Fitting a nanobody to a DUF1905 domain

A site that mixes aromatic rings with basic side chains poses a double problem. A binder must cover the rings closely enough to exclude water, yet leave nearby charges either solvated or paired. Here the site belonged to a DUF1905 domain-containing protein from Actinomycetes, and the binder was a 121-residue nanobody. Structures and binding changes alike were computed by a model, not measured.

Target sequence: MAEFEVDAPLWLTDNGSWVFLSLPFDLADEIDDLTRGRQGGFGSVRVEVTLGPSTWRTSLFPAKAQETYVLPVKKAVRTAAGVAPGDVVHVRLRLVDA

Starting nanobody: QVQLQESGGGVVGPGGSLRLACAFSGRIDSSLIMAWFRQTPGEERDFVAAIDGKGTTTSYGDFVEGRFTITRDNAKNTVNLQMNFLKPEDTADYYCAAIRAGGNPFEPAYWGQGTQVTVSS

This is the structural model for those sequences.
């Protein structure tokens, strides 16, 4: 069961609807290798994420503009951890069914 | 220029089924991904399901747990969401959306007006 740690900034989409974290390119390549043939639709990868006091399941999605996977970070998680767009956060990712 | 219109929402008991439909009009590029999102008051919209332009690639939100099926009929310019085994937590406004190919899947180019689904005992 593969597990990774990421430090990266949260960023807000241009229309203000979503907050994401972009994965480093080398981690994205490793995740691609580990999930080959087992990805969900549109190249998505199911993960369990830990950020501060929150642990939840979601999917990483490949995003062409960022040239990597993006991780959505919902409002409840941000509020519980006291973080906002622009902040660098530490997340732990575990591949689900990898 | 592109219009999306949802229908099929309503009130059902737990374990019930609903079939949502989204009719789309205007200039729809066949590369557009069609999707459903849902929203409860005070929360961000949550991803439910997506289907590619050919109708062959699908993706579902984790909470769907095999209960919903998205389909697309390009001849009729519709996308449907079959929702089975509905639970009270599925209560939300459901929105149809269109996403540009290669774009961020959480930044749709077009949104519908929404249709309410209420699951109550």
């Amino acid at each position: 069961m593969a597990e990774f740690e990421v430090d990266a900034p949260l960023w807000l989409t241009d229309n203000g609807s979503w907050v994401f974290l972009s994965l480093p390119f080398d981690l994205a390549d490793e995740i691609d290798d580990l999930t080959r043939g087992r990805q969900g639709g549109f190249g998505s990868v199911r993960v369990e994420v830990t950020l501060g006091p929150s642990t939840w399941r979601t999917s990483l999605f490949p995003a062409k503009a960022q040239e990597t996977y993006v991780l959505p970070v919902k409002k409840a998680v941000r509020t519980a951890a006291g973080v906002a767009p622009g902040d660098v956060v530490h997340v732990r990712l575990r591949l689900v069914d990898a | 220029q592109v219009q999306l219109q949802e229908s099929g929402g309503g009130v059902v008991g737990p374990g019930g089924s609903l079939r949502l439909a989204c009719a789309f009009s205007g200039r729809i590029d066949s590369s557009l991904i069609m999707a459903w999102f849902r929203q409860t008051p005070g929360e961000e919209r949550d991803f439910v399901a997506a289907i590619d332009g050919k109708g062959t690639t699908t993706s579902y939100g984790d909470f769907v747990e095999g209960r919903f099926t998205i389909t697309r009929d390009n001849a009729k310019n519709t996308v449907n969401l079959q929702m089975n085994f509905l639970k009270p937590e599925d209560t939300a406004d459901y929105y149809c959306a269109a996403i540009r190919a290669g774009g961020n899947p959480f930044e749709p180019a077009y949104w519908g007006q929404g249709t309410q689904v209420t699951v109550s005992s």

Residues are numbered sequentially along each chain, not by an antibody scheme. At the start, the binder's CDR1 and CDR2 loops gathered around target Phe42, while CDR3 and the framework met target Trp18 and Phe61. Framework residues Glu44 and Asp62 formed salt bridges with target Arg78 and Arg46, respectively. Each trial mutated the best design so far, the incumbent, and was compared with it.

Trial 1. Threonine 57 to methionine, asparagine 104 to tryptophan, proline 105 to lysine and glutamate 107 to glutamine gave much lower predicted affinity. The model found no reliable pose. Binder Thr57 had rested on target Gly41 and Phe42, Pro105 on target Phe61, and Glu107 had hydrogen-bonded to the target's Asp14 backbone. Larger side chains may have crowded the interface, but no single mutation could be blamed.

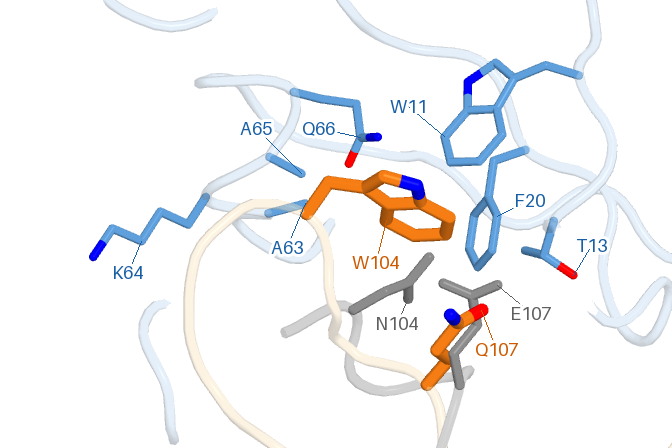
Asparagine 104 to tryptophan and glutamate 107 to glutamine, overlaid on the earlier pose near target Thr13, Phe20 and Ala63, with old side chains gray, new ones orange and target residues blue. Only one of the repeated predictions is pictured each time, with dashes for its possible hydrogen bonds; the text counts only contacts that most of the models share.

Trial 2. With threonine 58 to isoleucine, alanine 101 to glutamate and phenylalanine 106 to tyrosine, predicted affinity was higher. In CDR3, Tyr106 kept the ring's packing against target Phe20, Phe61 and Pro72, gave up target Trp18, and gained hydrogen bonds to target Thr58 and the target's Ser59 backbone. Binder Ile58 only grazed the target and Glu101 made no lasting contact, so the tyrosine was a plausible but unproven cause. All three mutations were carried forward.

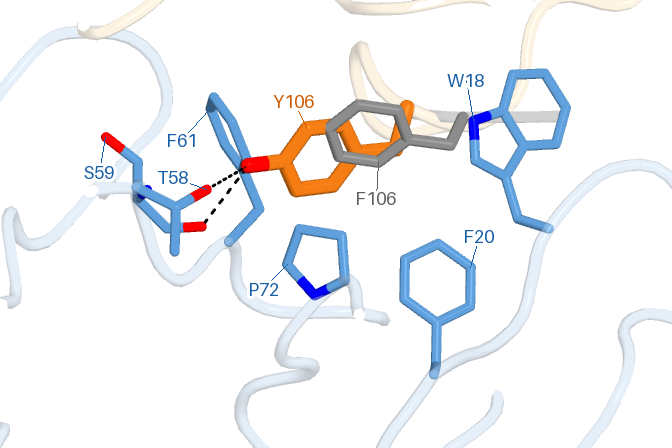
Phenylalanine 106 to tyrosine, with target Trp18, Phe20, Thr58, Ser59, Phe61 and Pro72.

Trial 3. Isoleucine 51 to valine, isoleucine 58 to leucine, asparagine 104 to lysine and proline 105 to alanine lowered predicted affinity sharply. No credible complex emerged. Of the replaced residues, only Pro105 had packed firmly, against target Phe42 and Phe61. Alanine offers less surface and restrains a backbone less, which may have loosened CDR3.

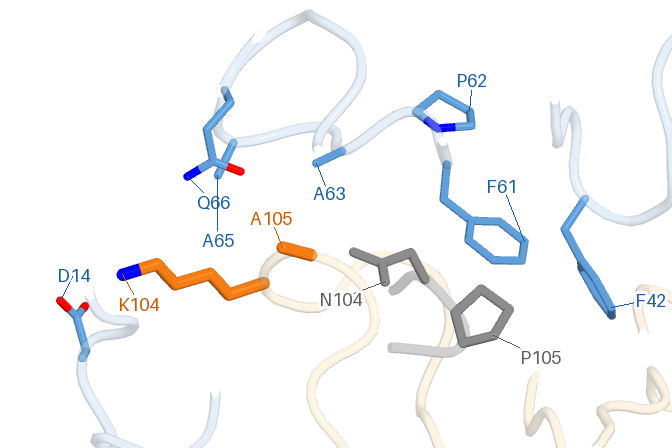
Proline 105 to alanine and asparagine 104 to lysine, overlaid on the earlier pose near target Phe42, Phe61 and Pro62.

Trial 4. Threonine 57 to valine, made alone, lowered predicted affinity. The CDR2 threonine had lain against target Gly41 and Phe42; valine held neither, and the pose shifted. Binder Ile58 and Ile99 reached target Phe42, but Phe47 left target Phe61 and Asp46 lost its salt bridge to target Lys74. Valine resembles threonine in shape, so the hydroxyl probably helped position this part of the binder.

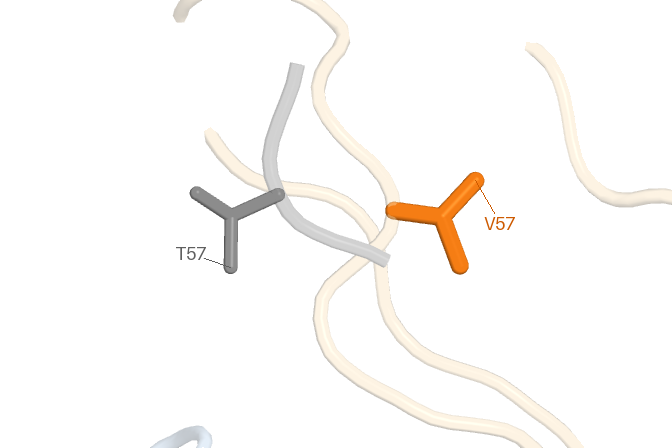
Threonine 57 to valine, with the old binder overlaid on the new pose and no target residue near enough to draw.

Trial 5. After aspartate 52 to asparagine, predicted affinity was lower. The neutral amide packed on target Phe42, as the carboxylate had. Elsewhere, binder Tyr106 regained target Trp18 but lost its hydrogen bond to target Thr58, and binder Phe47 and Ser59 lost target Phe61. The cost of this CDR2 mutation therefore seemed indirect.

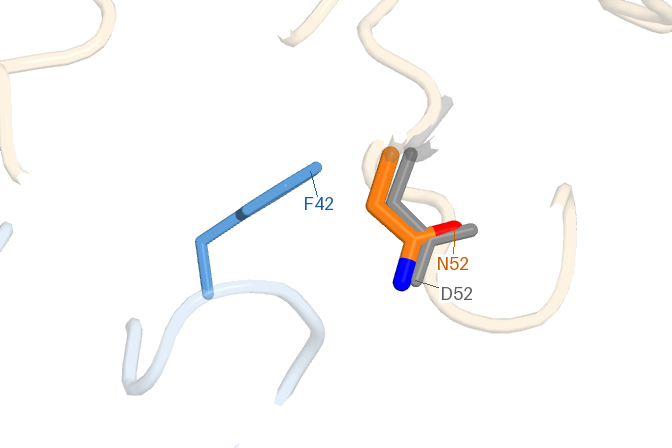
Aspartate 52 to asparagine beside target Phe42.

Trial 6. Aspartate 52 to threonine, glycine 102 to phenylalanine, tyrosine 106 to isoleucine and proline 108 to leucine left predicted affinity far lower. The binder could not be placed with confidence. Isoleucine lacks the flat ring that Tyr106 had set against target Phe20, Phe61 and Pro72. Replacing a glycine and a proline may also have reshaped CDR3.

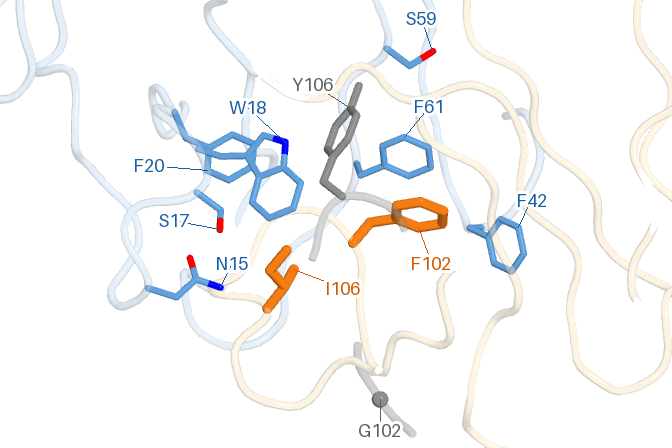
Tyrosine 106 to isoleucine and glycine 102 to phenylalanine, overlaid on the earlier pose near target Trp18, Phe20 and Phe61.

Trial 7. Combining alanine 50 to leucine, threonine 57 to serine, proline 105 to phenylalanine and tyrosine 106 to aspartate produced a steep fall in predicted affinity. The pose was unresolved. In the old arrangement, binder Asp106 would have faced a nonpolar patch, where a charge is costly to bury, while Leu50 and Phe105 would have needed extra room beside target Phe42.

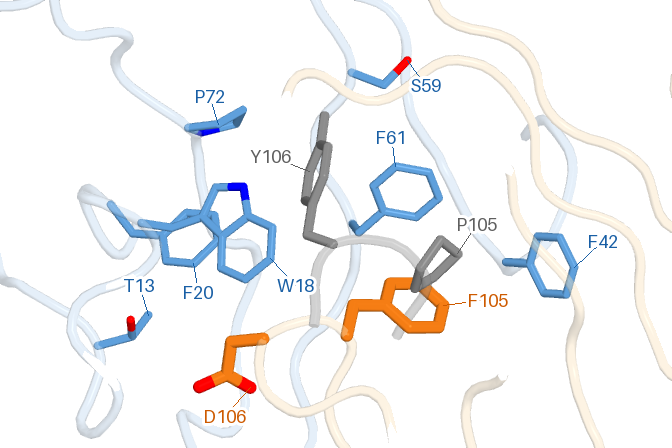
Tyrosine 106 to aspartate and proline 105 to phenylalanine, overlaid on the earlier pose near target Phe20, Phe42 and Phe61.

Trial 8. Isoleucine 28 to glycine made predicted affinity much higher. Neither residue at this CDR1 position held the target, yet the interface rearranged. Binder Asn104 packed on target Phe61, Glu44 on target Lys74, and the Arg45 backbone hydrogen-bonded to target Trp18. Binder Ser59 left target Phe61, and the hydrogen bonds Tyr106 had gained in trial 2 disappeared, so they were evidently dispensable. Glycine's flexibility may have let the binder settle differently, though the contacts did not reveal how. This variant became the incumbent.

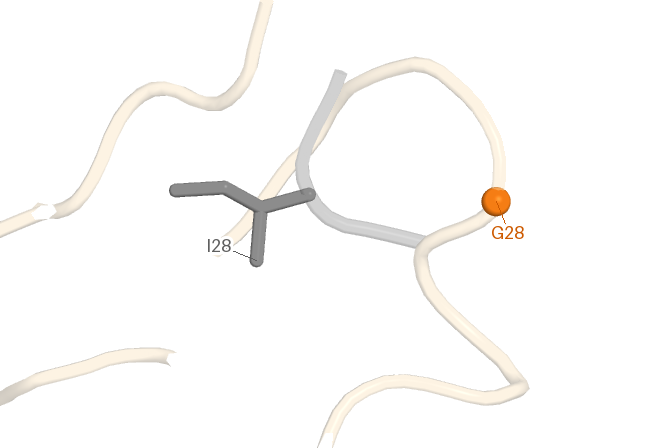
Isoleucine 28 to glycine, with the old binder overlaid on the new pose and no target residue near enough to draw.

Trial 9. Alanine 50 to phenylalanine, asparagine 104 to methionine and glutamate 107 to leucine gave far lower predicted affinity. No dependable pose remained. Binder Asn104 had both packed on target Phe61 and hydrogen-bonded to the target's Pro62 backbone, a polar role that methionine's side chain would fill poorly. A ring at binder position 50 may also have crowded target Phe42.

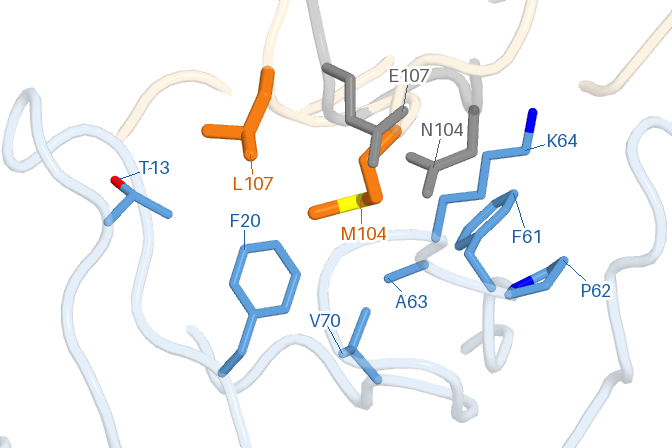
Asparagine 104 to methionine and glutamate 107 to leucine, near target Phe61, Pro62, Ala63 and Lys64.

Trial 10. For threonine 57 to isoleucine, isoleucine 58 to threonine, proline 105 to leucine and glutamate 107 to aspartate, predicted affinity was much lower. Binder Ile57 and Leu105 kept their predecessors' partners, but the unmutated Asn104 lost its hold on target Phe61 and Pro62. Removing the neighboring proline may have let it drift.

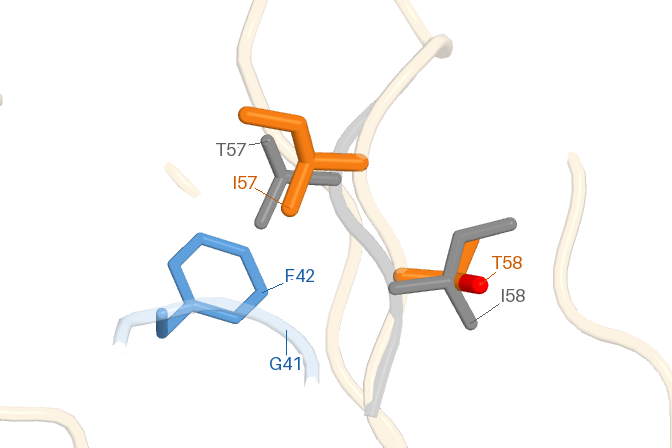
Threonine 57 to isoleucine and isoleucine 58 to threonine, beside target Gly41 and Phe42.

Trial 11. Aspartate 29 to serine left predicted affinity essentially unchanged. Neither side chain at this CDR1 position engaged the target, and the charge appeared unimportant. The incumbent kept its aspartate.

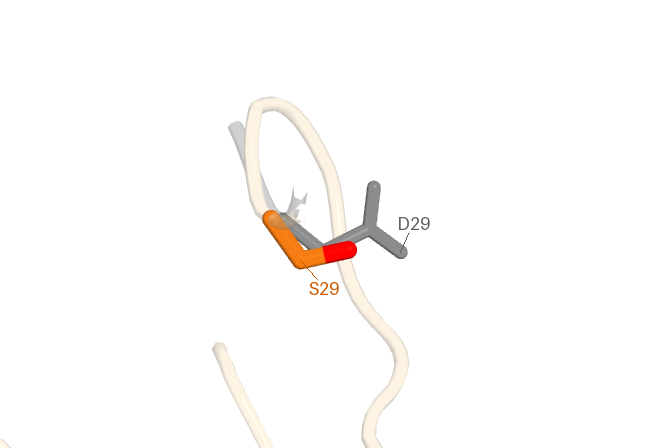
Aspartate 29 to serine, with no target residue near enough to draw.

Trial 12. Leucine 32 to tyrosine, methionine 34 to isoleucine, aspartate 52 to asparagine and proline 108 to valine together raised predicted affinity. The two CDR1 positions stayed out of steady contact, Asn52 still packed on target Phe42, and Val108 only brushed target Trp18, where proline had packed. These contacts did not explain the gain. Asn52 had been unfavorable in trial 5, so either its effect depended on context or the other mutations outweighed it. All four were retained.

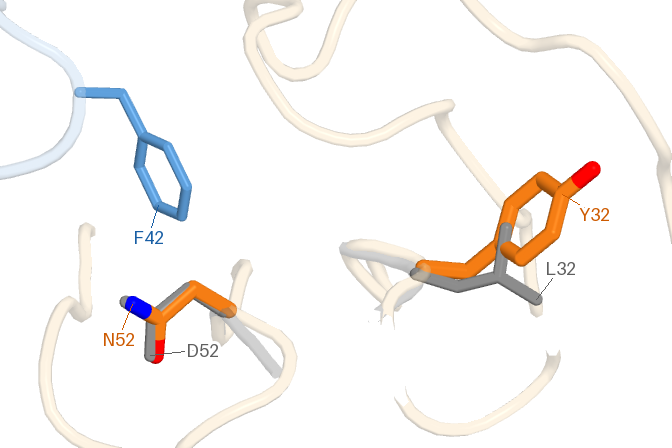
Aspartate 52 to asparagine and leucine 32 to tyrosine, with target Phe42.

Trial 13. Isoleucine 58 to phenylalanine, serine 59 to glutamate and tyrosine 106 to glycine caused a large drop in predicted affinity. Binder Glu59 gained hydrogen bonds to target Ser44 and the target's Phe42 backbone. Gly106, however, merely skimmed a surface where tyrosine had packed on target Trp18, Phe20, Phe61 and Pro72, and binder Phe47 and Pro105 each lost an aromatic partner. The new polar contacts apparently could not repay the lost packing.

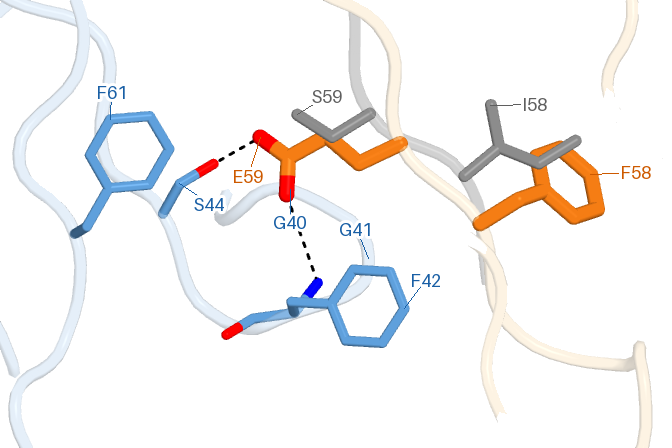
Serine 59 to glutamate and isoleucine 58 to phenylalanine, near target Gly40, Gly41, Phe42 and Ser44.

Trial 14. With threonine 57 to alanine, serine 59 to arginine, tyrosine 106 to arginine and valine 108 to threonine, predicted affinity fell far below the incumbent's. The model settled on no convincing pose. Binder Thr57 and Ser59 had fitted against target Gly41 and Phe42, and the two arginines brought long cations toward a site already rich in positive charge.

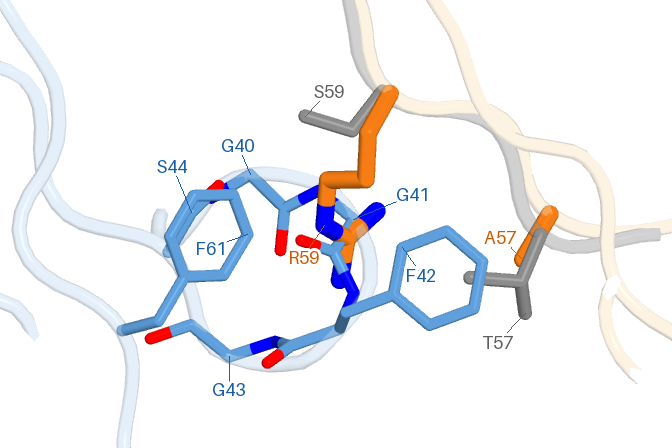
Serine 59 to arginine and threonine 57 to alanine, overlaid on the earlier pose near target Gly41, Phe42 and Ser44.

Trial 15. Isoleucine 51 to valine, isoleucine 58 to tryptophan, tyrosine 106 to methionine and glutamate 107 to phenylalanine made predicted affinity much lower. The binding geometry was uncertain. Only Tyr106 had been in close contact, and flexible methionine may have been a poor substitute for its ring, although the added bulk at binder positions 58 and 107 could also have interfered.

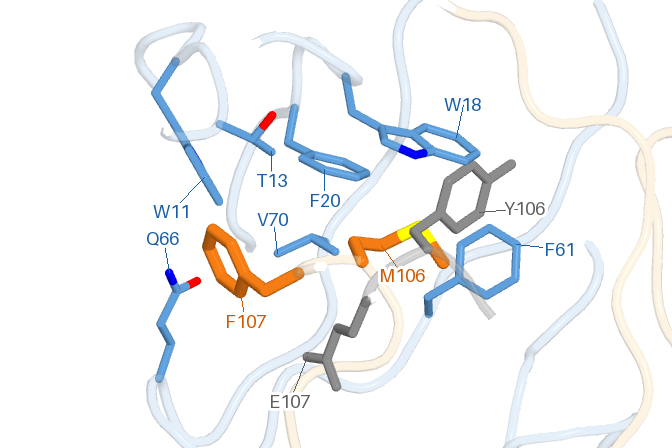
Tyrosine 106 to methionine and glutamate 107 to phenylalanine, near target Trp18, Phe20 and Phe61.

Trial 16. Isoleucine 58 to threonine, glycine 103 to serine, asparagine 104 to leucine and glutamate 107 to aspartate greatly lowered predicted affinity. Binder Leu104 packed on target Trp11 in place of Phe61 and Pro62, and Asp107 hydrogen-bonded to target Asn15. Meanwhile, framework Arg45, Asp46 and Phe47 lost target Trp18, Lys74 and Phe61, respectively. CDR3 seemed to have found new partners at the framework's expense.

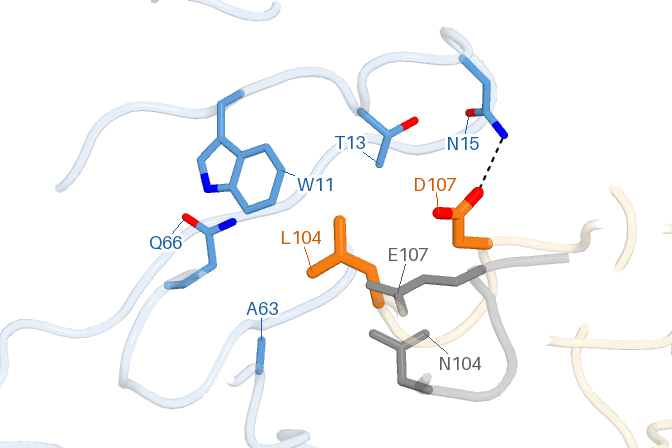
Asparagine 104 to leucine and glutamate 107 to aspartate, with the old binder overlaid on the new pose near target Trp11, Asn15 and Ala63.

Trial 17. After isoleucine 33 to valine, isoleucine 58 to arginine, serine 59 to arginine and glycine 102 to aspartate, predicted affinity was far lower. No trustworthy complex was obtained. Binder Ile33 and Ser59 had both packed on target Phe42. Shortening one and enlarging the other may have spoiled that fit, and target Arg46 may have repelled the arginines.

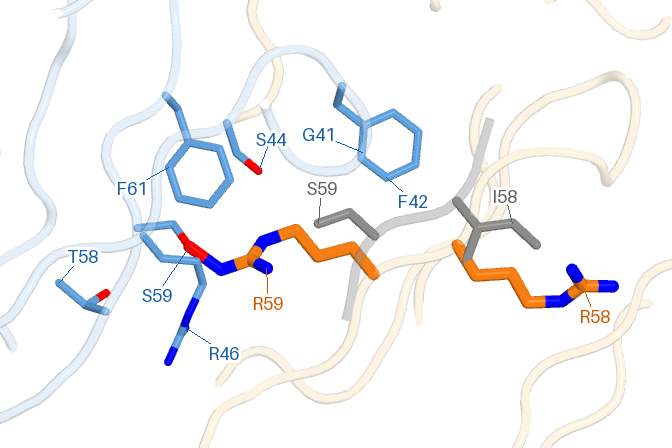
Serine 59 to arginine and isoleucine 58 to arginine, near target Gly41, Phe42 and Arg46.

Trial 18. Glutamate 107 to aspartate made little difference to predicted affinity. The glutamate had only grazed target Ala63 and Lys64, and the shorter acid had no steady partner. This suggested that the losses in trials 10 and 16 arose mainly from their other mutations. The incumbent stood.

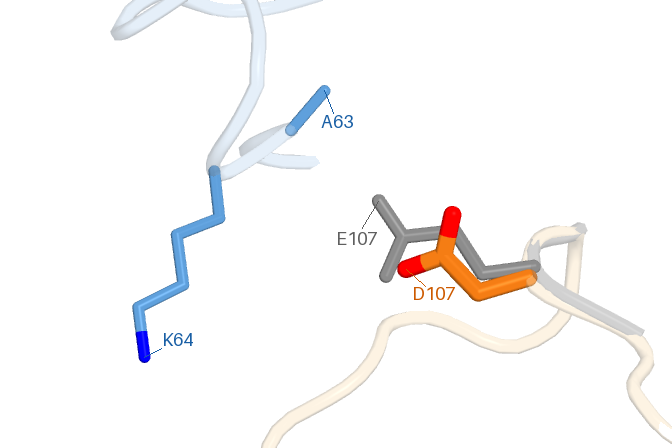
Glutamate 107 to aspartate, near target Ala63 and Lys64.

Trial 19. Alanine 50 to valine, isoleucine 51 to glutamate and tyrosine 106 to arginine drove predicted affinity much lower. The pose could not be established. Binder Val50 added bulk beside target Phe42, Glu51 put a charge at a position that usually faces the nanobody's core, and Arg106 removed the ring from the target's aromatic patch. Any of these could have contributed.

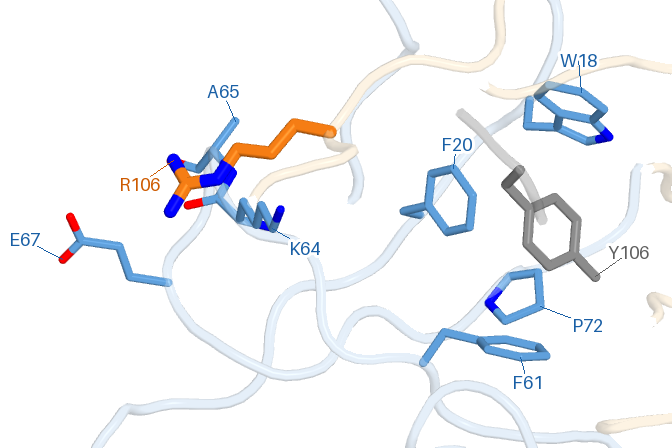
Tyrosine 106 to arginine, overlaid on the earlier pose near target Trp18, Phe20, Phe61 and Pro72.

The best design came from trial 12. It differed from the start by Gly28, Tyr32, Ile34, Asn52, Ile58, Glu101, Tyr106 and Val108, and had much higher predicted affinity with a confidently modelled interface.

Final nanobody: QVQLQESGGGVVGPGGSLRLACAFSGRGDSSYIIAWFRQTPGEERDFVAAINGKGTTISYGDFVEGRFTITRDNAKNTVNLQMNFLKPEDTADYYCAAIREGGNPYEVAYWGQGTQVTVSS

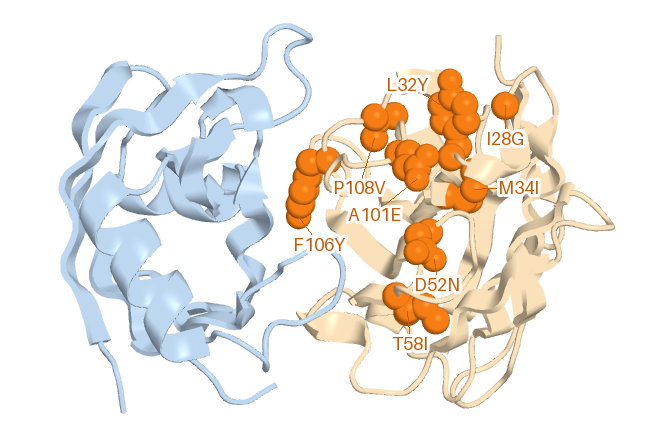
The final complex, with the target pale blue, the binder pale orange and side chains differing from the start as orange spheres.

The predictions favored an aromatic ring at binder position 106, against target Trp18, Phe20, Phe61 and Pro72. Beside it, they favored rigid Pro105 spanning target Phe42 and Phe61, and polar Asn104 reaching the target's Pro62 backbone. Target Phe42 was surrounded by modestly sized binder residues: Ile33, Ala50, Asn52, Thr57 and Ser59. Away from the interface, glycine was favored at binder position 28.

The framework completed the modelled fit, although its contact residues were never varied. Binder Phe37 and Trp111 packed on target Trp18, and Phe47 on target Phe61, while acidic Glu44, Asp46 and Asp62 paired with target Arg78, Lys74 and Arg46, respectively.

The predictions disfavored valine at binder position 57. Less certainly, because the mutations came in groups, they also disfavored losing the ring at 106, replacing Asn104 or Pro105, enlarging Ala50, and adding charge at 59.